Biochemist: A lone glutamate is the only acidic residue at this site on our target, a carboxymuconolactone decarboxylase-like domain-containing protein from Ignavibacterium.

The target sequence is: MSLIKKNNSYYMTSIEILALITASAASGKIKYFDSLVKLSLQKRISKKKIYEALLQNYLFCGFPSALYYLKRFHHLSKYKPESYKLNLTGLKDKGIKTSKFIYGEKLPKLVSNVKKFSPELAEWLITEGYGKVISRKHLSMKEREACIISVLSVQMFEDQLVSHLYGGIRIGLSVKQISSLISNLTLINCNYQKNFGLKVLDKIVQKKNLIF

The starting 70-residue minibinder is: DPFSELYAGLSEEEKADVIIHRLAARLEADEGLSPEQRARRRALLERTIEAAKAGSPAFDSLVEEFYESR

Predicted starting complex, target first:
């Protein structure tokens, strides 16, 4: 076997491993999830970052999936989370600030479009999604968007993926970085979803005429 | 071994594709390169891609050279 096969995972960055952990959880790839968590611990990736990445997954996968994989992470890593007390003060202001940082001028249209079919989710995206969860510390915005893009590629939600591809590029993920993150889905046996994600990325690049 | 498990089910073509996407991302992200350094590394990436298409045993050494050359 070649030298590169022996050392291939050596060249993966923490952001790539974090994104694969969350994608493996979102796709139900339990064996790959366990292997990626073990790899992240061997590479001394922050347990708090892995926790945050799995915590935000409930926004995309729901409570049952998030509870299952957080419990599994706890077992594999012995990570002991900090105590938490819910503070509802200022969630709307935090949510507007965080979502505006990601989406800029597109935020009002995005919110108004959701409001047409779900006024509750239009509010909860801001307060719950961006105010309570995505604004949390310990993961950078690039790390959060890398995880979200990988999860949405696996779930094959095109419209939501388009929004987060836009947001990810706007906050500084390059098209080549995103292409690599989506290409990594091959490593967890998600080739169909990889092809889907790359096709959506290509549409955005062509439509926006992004110059890199 | 978690490293082996990530790659155990992939064809050589699939492994090469994942690696090439990663190299392209690393080259794009390296802001410290002079135009001449960037041109050299892009040429190395192109040679690596051609080695993958050809099924050449040089692929592994070209990937290592890419990481070692920065």
């Amino acid at each position: 076997m070649s030298l590169i096969k022996k050392n291939n995972s050596y060249y993966m960055t923490s952001i790539e491993i974090l994104a694969l952990i969350t994608a493996s959880a979102a796709s139900g790839k339990i064996k790959y999830f366990d292997s990626l968590v073990k790899l992240s611990l061997q590479k001394r990736i922050s347990k708090k970052k892995i926790y945050e990445a799995l915590l935000q997954n409930y926004l995309f996968c729901g409570f049952p999936s998030a509870l299952y994989y957080l419990k599994r992470f706890h077992h594999l890593s012995k990570y002991k989370p900090e105590s938490y007390k819910l503070n509802l003060t200022g969630l709307k202001d935090k949510g507007i600030k965080t979502s505006k940082f990601i989406y800029g001028e597109k935020l009002p249209k995005l919110v108004s479009n959701v409001k047409k079919f779900s006024p509750e989710l239009a509010e909860w995206l801001i307060t719950e999604g961006y105010g309570k969860v995505i604004s949390r510390k310990h993961l950078s915005m690039k790390e959060r968007e890398a995880c979200i893009i990988s999860v949405l590629s696996v779930q094959m939600f095109e419209d939501q993926l388009v929004s987060h591809l836009y947001g990810g590029i706007r906050i500084g993920l390059s098209v080549k970085q995103i292409s690599s993150l989506i290409s990594n889905l091959t490593l967890i046996n998600c080739n169909y979803q990889k092809n889907f994600g790359l096709k959506v990325l290509d549409k955005i690049v062509q439509k926006k005429n992004l110059i890199f | 071994d978690p490293f082996s498990e990530l790659y155990a089910g992939l064809s050589e073509e699939e492994k090469a594709d994942v690696i090439i996407h990663r190299l392209a991302a690393r080259l794009e992200a390296d802001e410290g390169l002079s135009p001449e350094q960037r041109a050299r590394r892009r040429a190395l990436l192109e040679r690596t891609i051609e080695a993958a298409k050809a099924g050449s045993p040089a692929f592994d050494s070209l990937v290592e050279e890419f990481y070692e050359s920065r």

Structural biologist: Every structure and binding effect we discuss is computed, not measured in a laboratory.

Biochemist: In binder helix 1, P2 rests against target S35, K38 and L39. Will P2I let the binder engage the target more strongly?

Structural biologist: Yes, far more strongly in the prediction, so it is kept. I2 touches target L39 and Q42, and the binder shifts, bringing its F3 against target Y10, Y11 and M12. Trading rigid proline for a larger hydrophobic residue may allow this better seating.

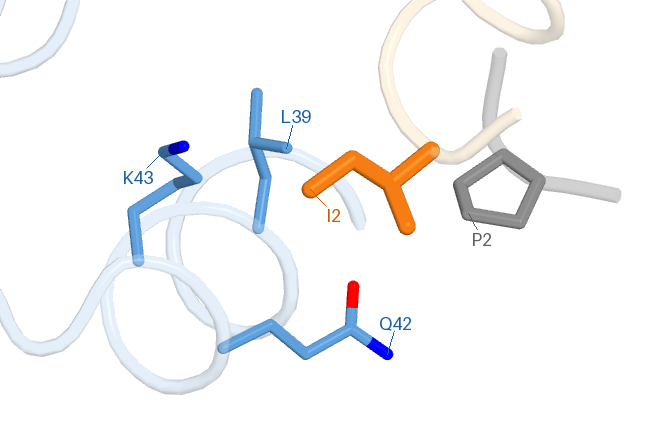
P2I near target L39, Q42 and K43, with the old side chain overlaid in gray, the new one orange and target residues blue. Here and below, any dashes link polar atoms that lie close in one sampled model; the text counts only contacts that most of the models share.

Biochemist: In helix 2, E12 has no lasting contact, E14 touches target T186, and R22 hydrogen-bonds to target N184 and the S9 backbone. With E12P, E14Q and R22N, which direction would binding move?

Structural biologist: Probably nowhere; predicted binding stays flat, and none is kept. P12 remains off the target, Q14 still meets T186, and N22 bonds to target S180 and N184, perhaps replacing one polar link with another.

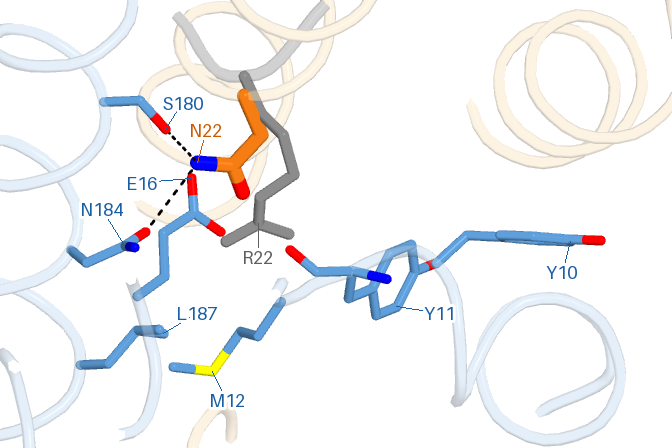
R22N with target E16, S180 and N184.

Biochemist: Binder H21 lies against target S179, S180 and S183. Does H21Y, together with R22N, make the association less stable?

Structural biologist: Yes, it is modelled as less stable, so both are dropped. Y21 exchanges target S180 for L198, and N22 again bonds to S180 and N184. The binder shifts and its F3 leaves target Y10 and K43, which may explain the cost.

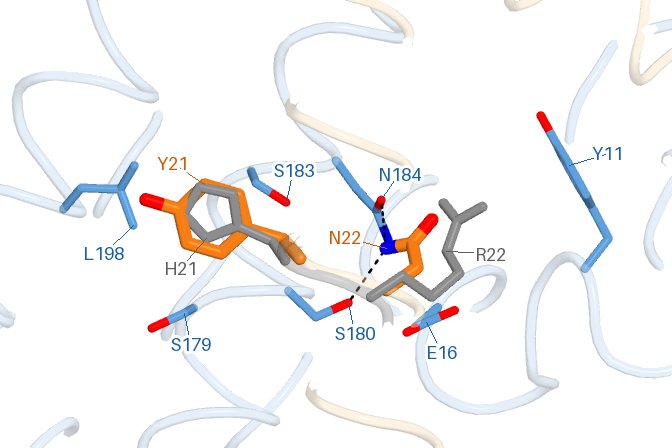
H21Y and R22N with target S180, S183, N184 and L198.

Biochemist: Further along helix 2, E28 touches target K176 and hydrogen-bonds to its backbone and to S174. Would you expect H21Y with E28D to help?

Structural biologist: Yes, the pair should help, and it joins the best design so far. Y21 reaches target L198, while D28 keeps the S174 bond and K176 contact but loses the backbone bond. Burying the larger ring against leucine may contribute, though neither mutation is isolated.

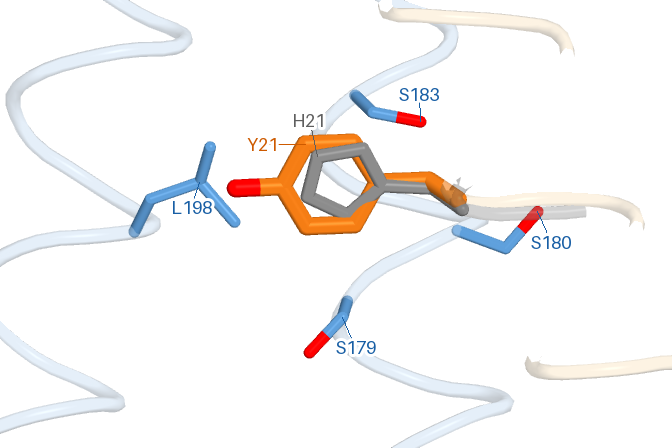
H21Y with target S179, S180, S183 and L198.

Biochemist: Binder F3 touches target Y10, Y11, M12, I17, L39 and K43. In helix 2, I19 meets target S9 and Y10, and A25 grazes K176, Q177 and S180. Will F3E, I19L and A25G strengthen engagement?

Structural biologist: No, predicted engagement weakens, and the set is dropped. E3 retains target Y11 and L39, bonds to the M12 backbone and forms a salt bridge with K43. L19 keeps only Y10, and G25 scarcely reaches the target. Glycine might loosen helix 2.

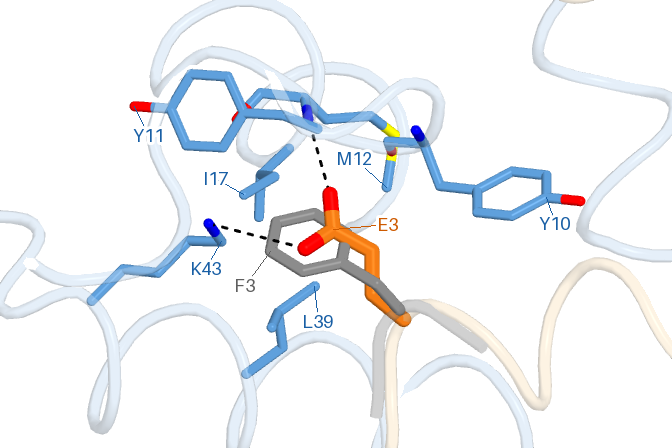
F3E with target Y11, M12, L39 and K43.

Biochemist: Suppose F3E and I19L come with A43S, at a helix 3 position lacking steady target contact. Where would binding move?

Structural biologist: It is predicted to stay about level, so nothing is kept. E3 makes the same polar links, and S43 stays off the target. Those links may roughly repay the lost aromatic packing.

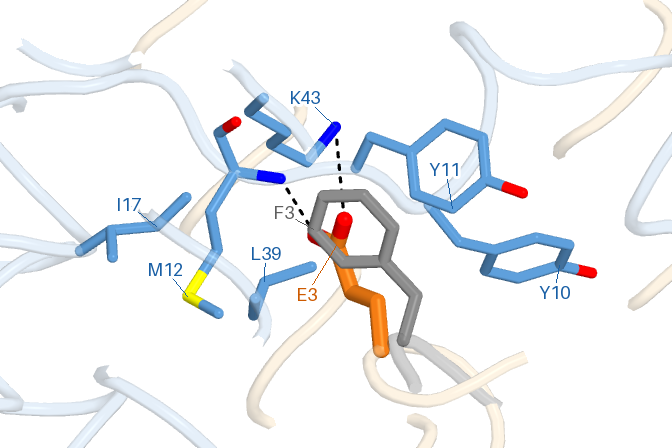
F3E beside target Y10, M12 and K43.

Biochemist: Binder L23, in helix 2, also lacks a steady target partner. Do F3E, I19L and L23M make the association less stable?

Structural biologist: No, the computed association becomes more stable, and all three carry forward. E3 and L19 sit much as before, while binder V18 gains target L187 and binder R26 gains S9. Comparing these related steps points to L23M, but M23 makes no lasting target contact, so any benefit is presumably indirect.

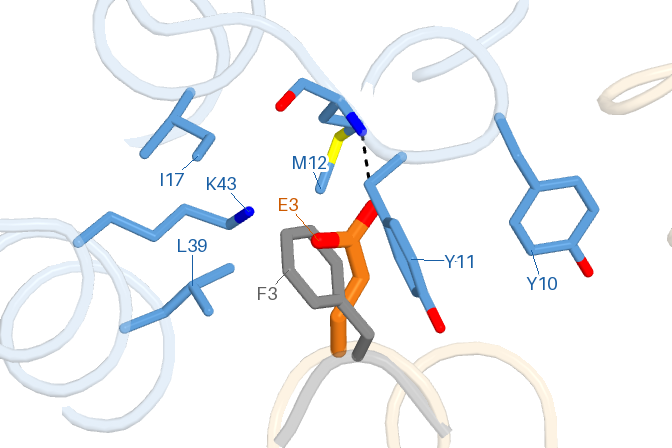
F3E among target Y11, M12, I17 and K43.

Biochemist: Binder R26 forms a salt bridge with that lone glutamate, target E16, and bonds to the S9 and Y11 backbones. Its neighbor A25 only brushes the target. Would you expect A25E with R26Q to help?

Structural biologist: No, they should greatly hinder engagement, and are discarded. No reliable bound arrangement emerges. Glutamine cannot supply arginine's charge, a plausible cause, but the added glutamate could also matter.

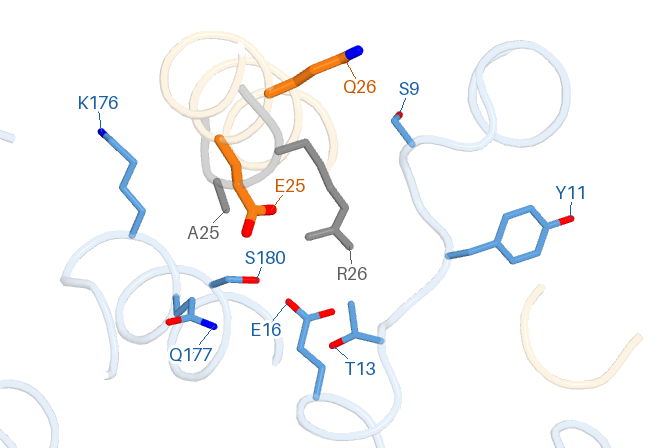
A25E and R26Q with target S9, Y11, E16 and K176.

Biochemist: Binder D28 bonds to target S174 and leans on K176. Will D28F make the binder engage more strongly?

Structural biologist: No, far less strongly by prediction, so D28 stays. F28 still touches K176, but the S174 bond disappears and binder R26 loses target S9. A carboxylate probably suits this hydroxyl and nearby lysine much better than a nonpolar ring.

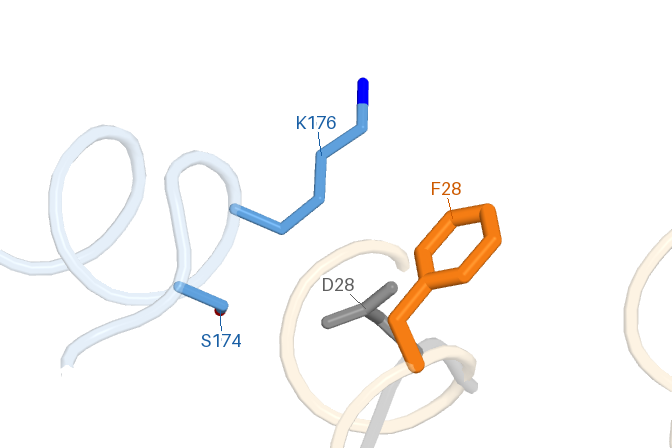
D28F with target S174 and K176.

Biochemist: Binder R22 now bonds to target N184 and the Y10 backbone, while D28 holds target S174. If the best design so far acquires R22I and D28R, which way would binding move?

Structural biologist: Sharply downward, the prediction says, so neither is kept. The binder cannot be placed with confidence. Isoleucine's side chain cannot hydrogen-bond, and R28 might repel target K176; either could be responsible.

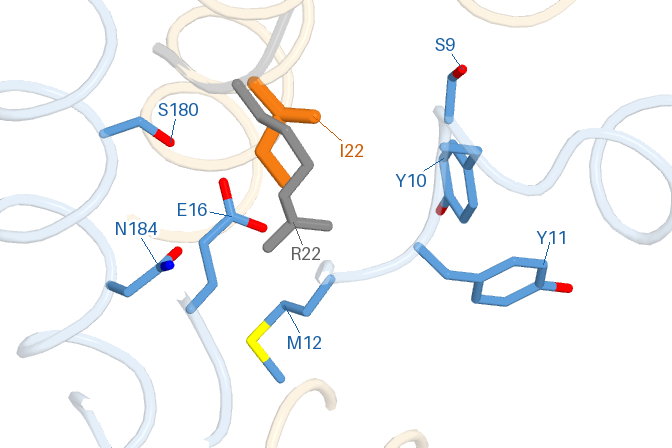
R22I overlaid on the earlier pose, with target Y10, E16 and N184.

Biochemist: Binder D1 has no steady partner, whereas E3 links to target K43 and the M12 backbone. Do D1P and E3D destabilize the association?

Structural biologist: Yes, it is predicted to be far less stable, and both are dropped. There is no trustworthy pose to inspect. Aspartate may be too short to make both links, though proline's effect cannot be separated.

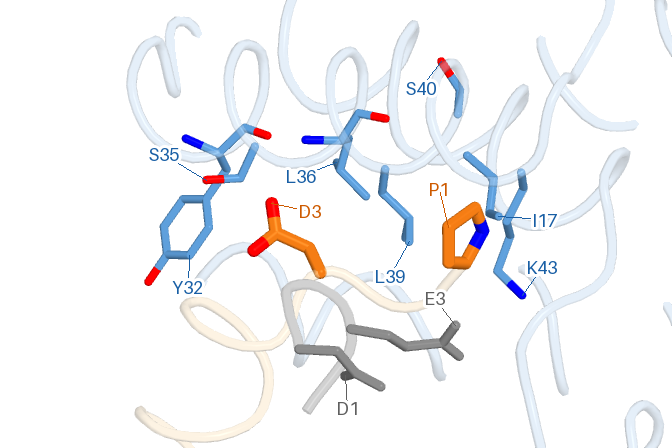
D1P and E3D overlaid on the earlier pose, with target S35, L39 and K43.

Biochemist: In helix 1, L6 lightly brushes target M12, Y32, L36 and L187. Binder R22 and R26 hold target N184, E16 and the backbone from S9 to Y11. Should L6H, R22K and R26S help?

Structural biologist: No, they are expected to hinder engagement severely, and are left behind. The binder's placement is uncertain. Lysine and serine probably cannot reproduce the arginines' hydrogen-bond network, and histidine adds polarity to a greasy patch.

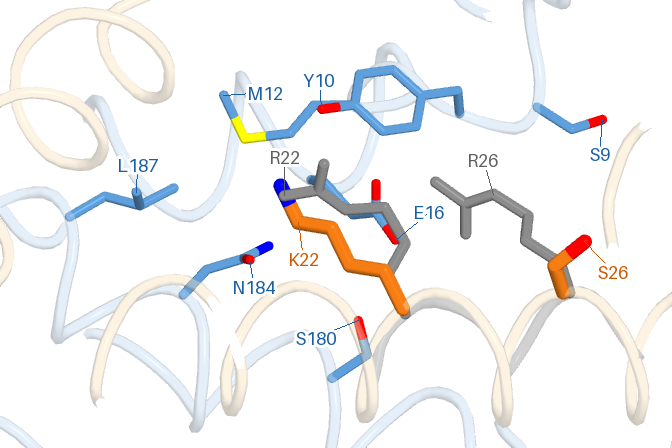
R22K and R26S overlaid on the earlier pose, with target S9, Y10, E16 and N184.

Biochemist: Will L6A alone, changing that same lightly touching leucine, give stronger engagement?

Structural biologist: No, predicted engagement is far weaker, with no dependable pose, so L6 stays. Its light contacts hardly explain so large a loss. Leucine may fill hydrophobic space or support helix 1 in a way alanine cannot.

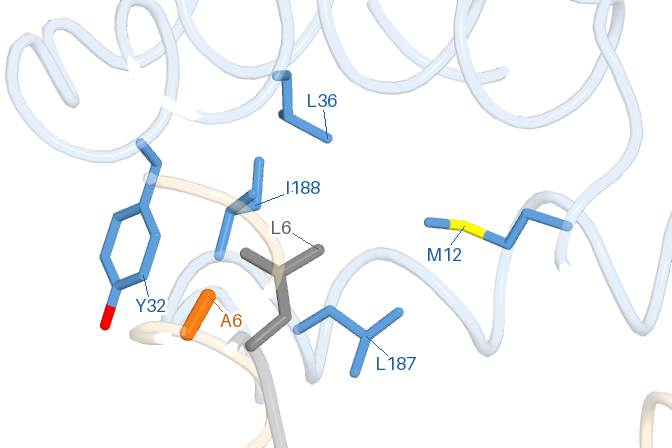
L6A overlaid on the earlier pose, with target M12, Y32, L36 and L187.

Biochemist: In helix 4, V63 touches target Y10, and Y67 lies against N7, S9 and Y10, its backbone bonding to N7. With V63M and Y67L, plus D1M at the binder's free tip, where would binding go?

Structural biologist: Steeply downward in the model, so none is adopted. M63 moves to target L3, and L67 loses S9 and the N7 bond. M1 settles on target S35 and L39, which binder I2 loses. Disruption at either end could account for it.

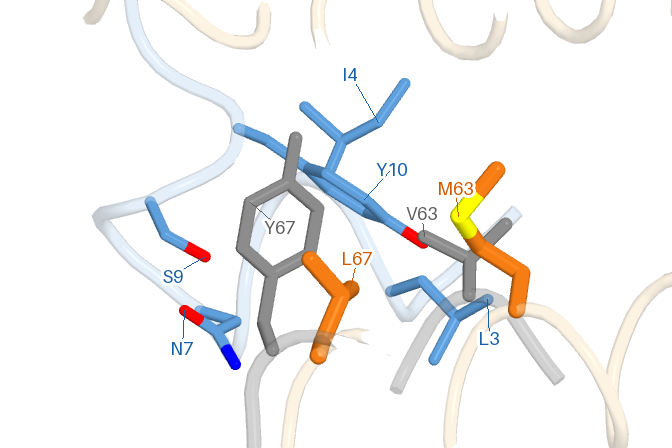
V63M and Y67L with target L3, N7, S9 and Y10.

Biochemist: Binder Y21 rests on target S179, S183 and L198. Does Y21K make the association less stable?

Structural biologist: Yes, predicted stability falls, so Y21 stays. K21 retains S183 and L198 but loses S179. A flexible, charged chain probably covers this surface less well than a ring.

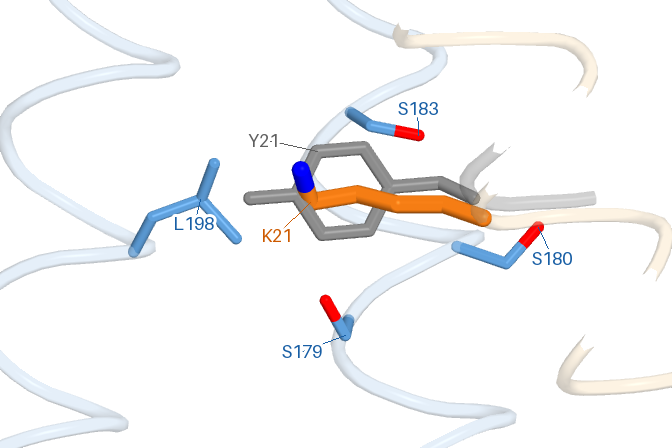
Y21K with target S179, S183 and L198.

Biochemist: Which design comes out best overall?

Structural biologist: The one carrying P2I, F3E, I19L, H21Y, L23M and E28D, predicted to bind far better than the start, with a confidently modelled interface.

Its sequence is: DIESELYAGLSEEEKADVLIYRMAARLDADEGLSPEQRARRRALLERTIEAAKAGSPAFDSLVEEFYESR

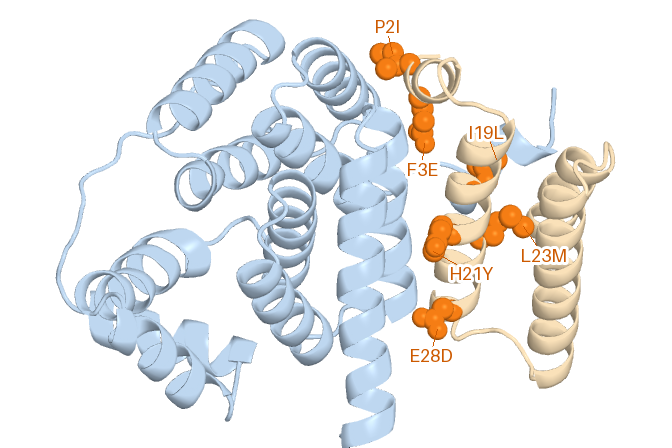
The final complex, with the target pale blue, the binder pale orange and mutated side chains as orange spheres.

Biochemist: So what does this target want from a binder?

Structural biologist: In helix 1, the predictions favor hydrophobic I2 against target L39 and leucine's bulk at position 6. Position 3 accepts phenylalanine, or a glutamate reaching target K43 and the M12 backbone.

In helix 2, they favor aromatic Y21 near target L198, a hydrogen-bonding residue at 22 for target N184, arginine at 26 for target E16, and an acid at 28 for target S174. Binder Y7, L10 and V18 cover target L187, while binder L19, V63 and Y67 surround target Y10.

The clearest things to avoid are alanine at 6, lysine at 21 and phenylalanine at 28. Shortening E3, putting isoleucine at 22, or replacing A25, R26 or the helix 4 contacts also looks unfavorable, although that evidence comes only from combined mutations.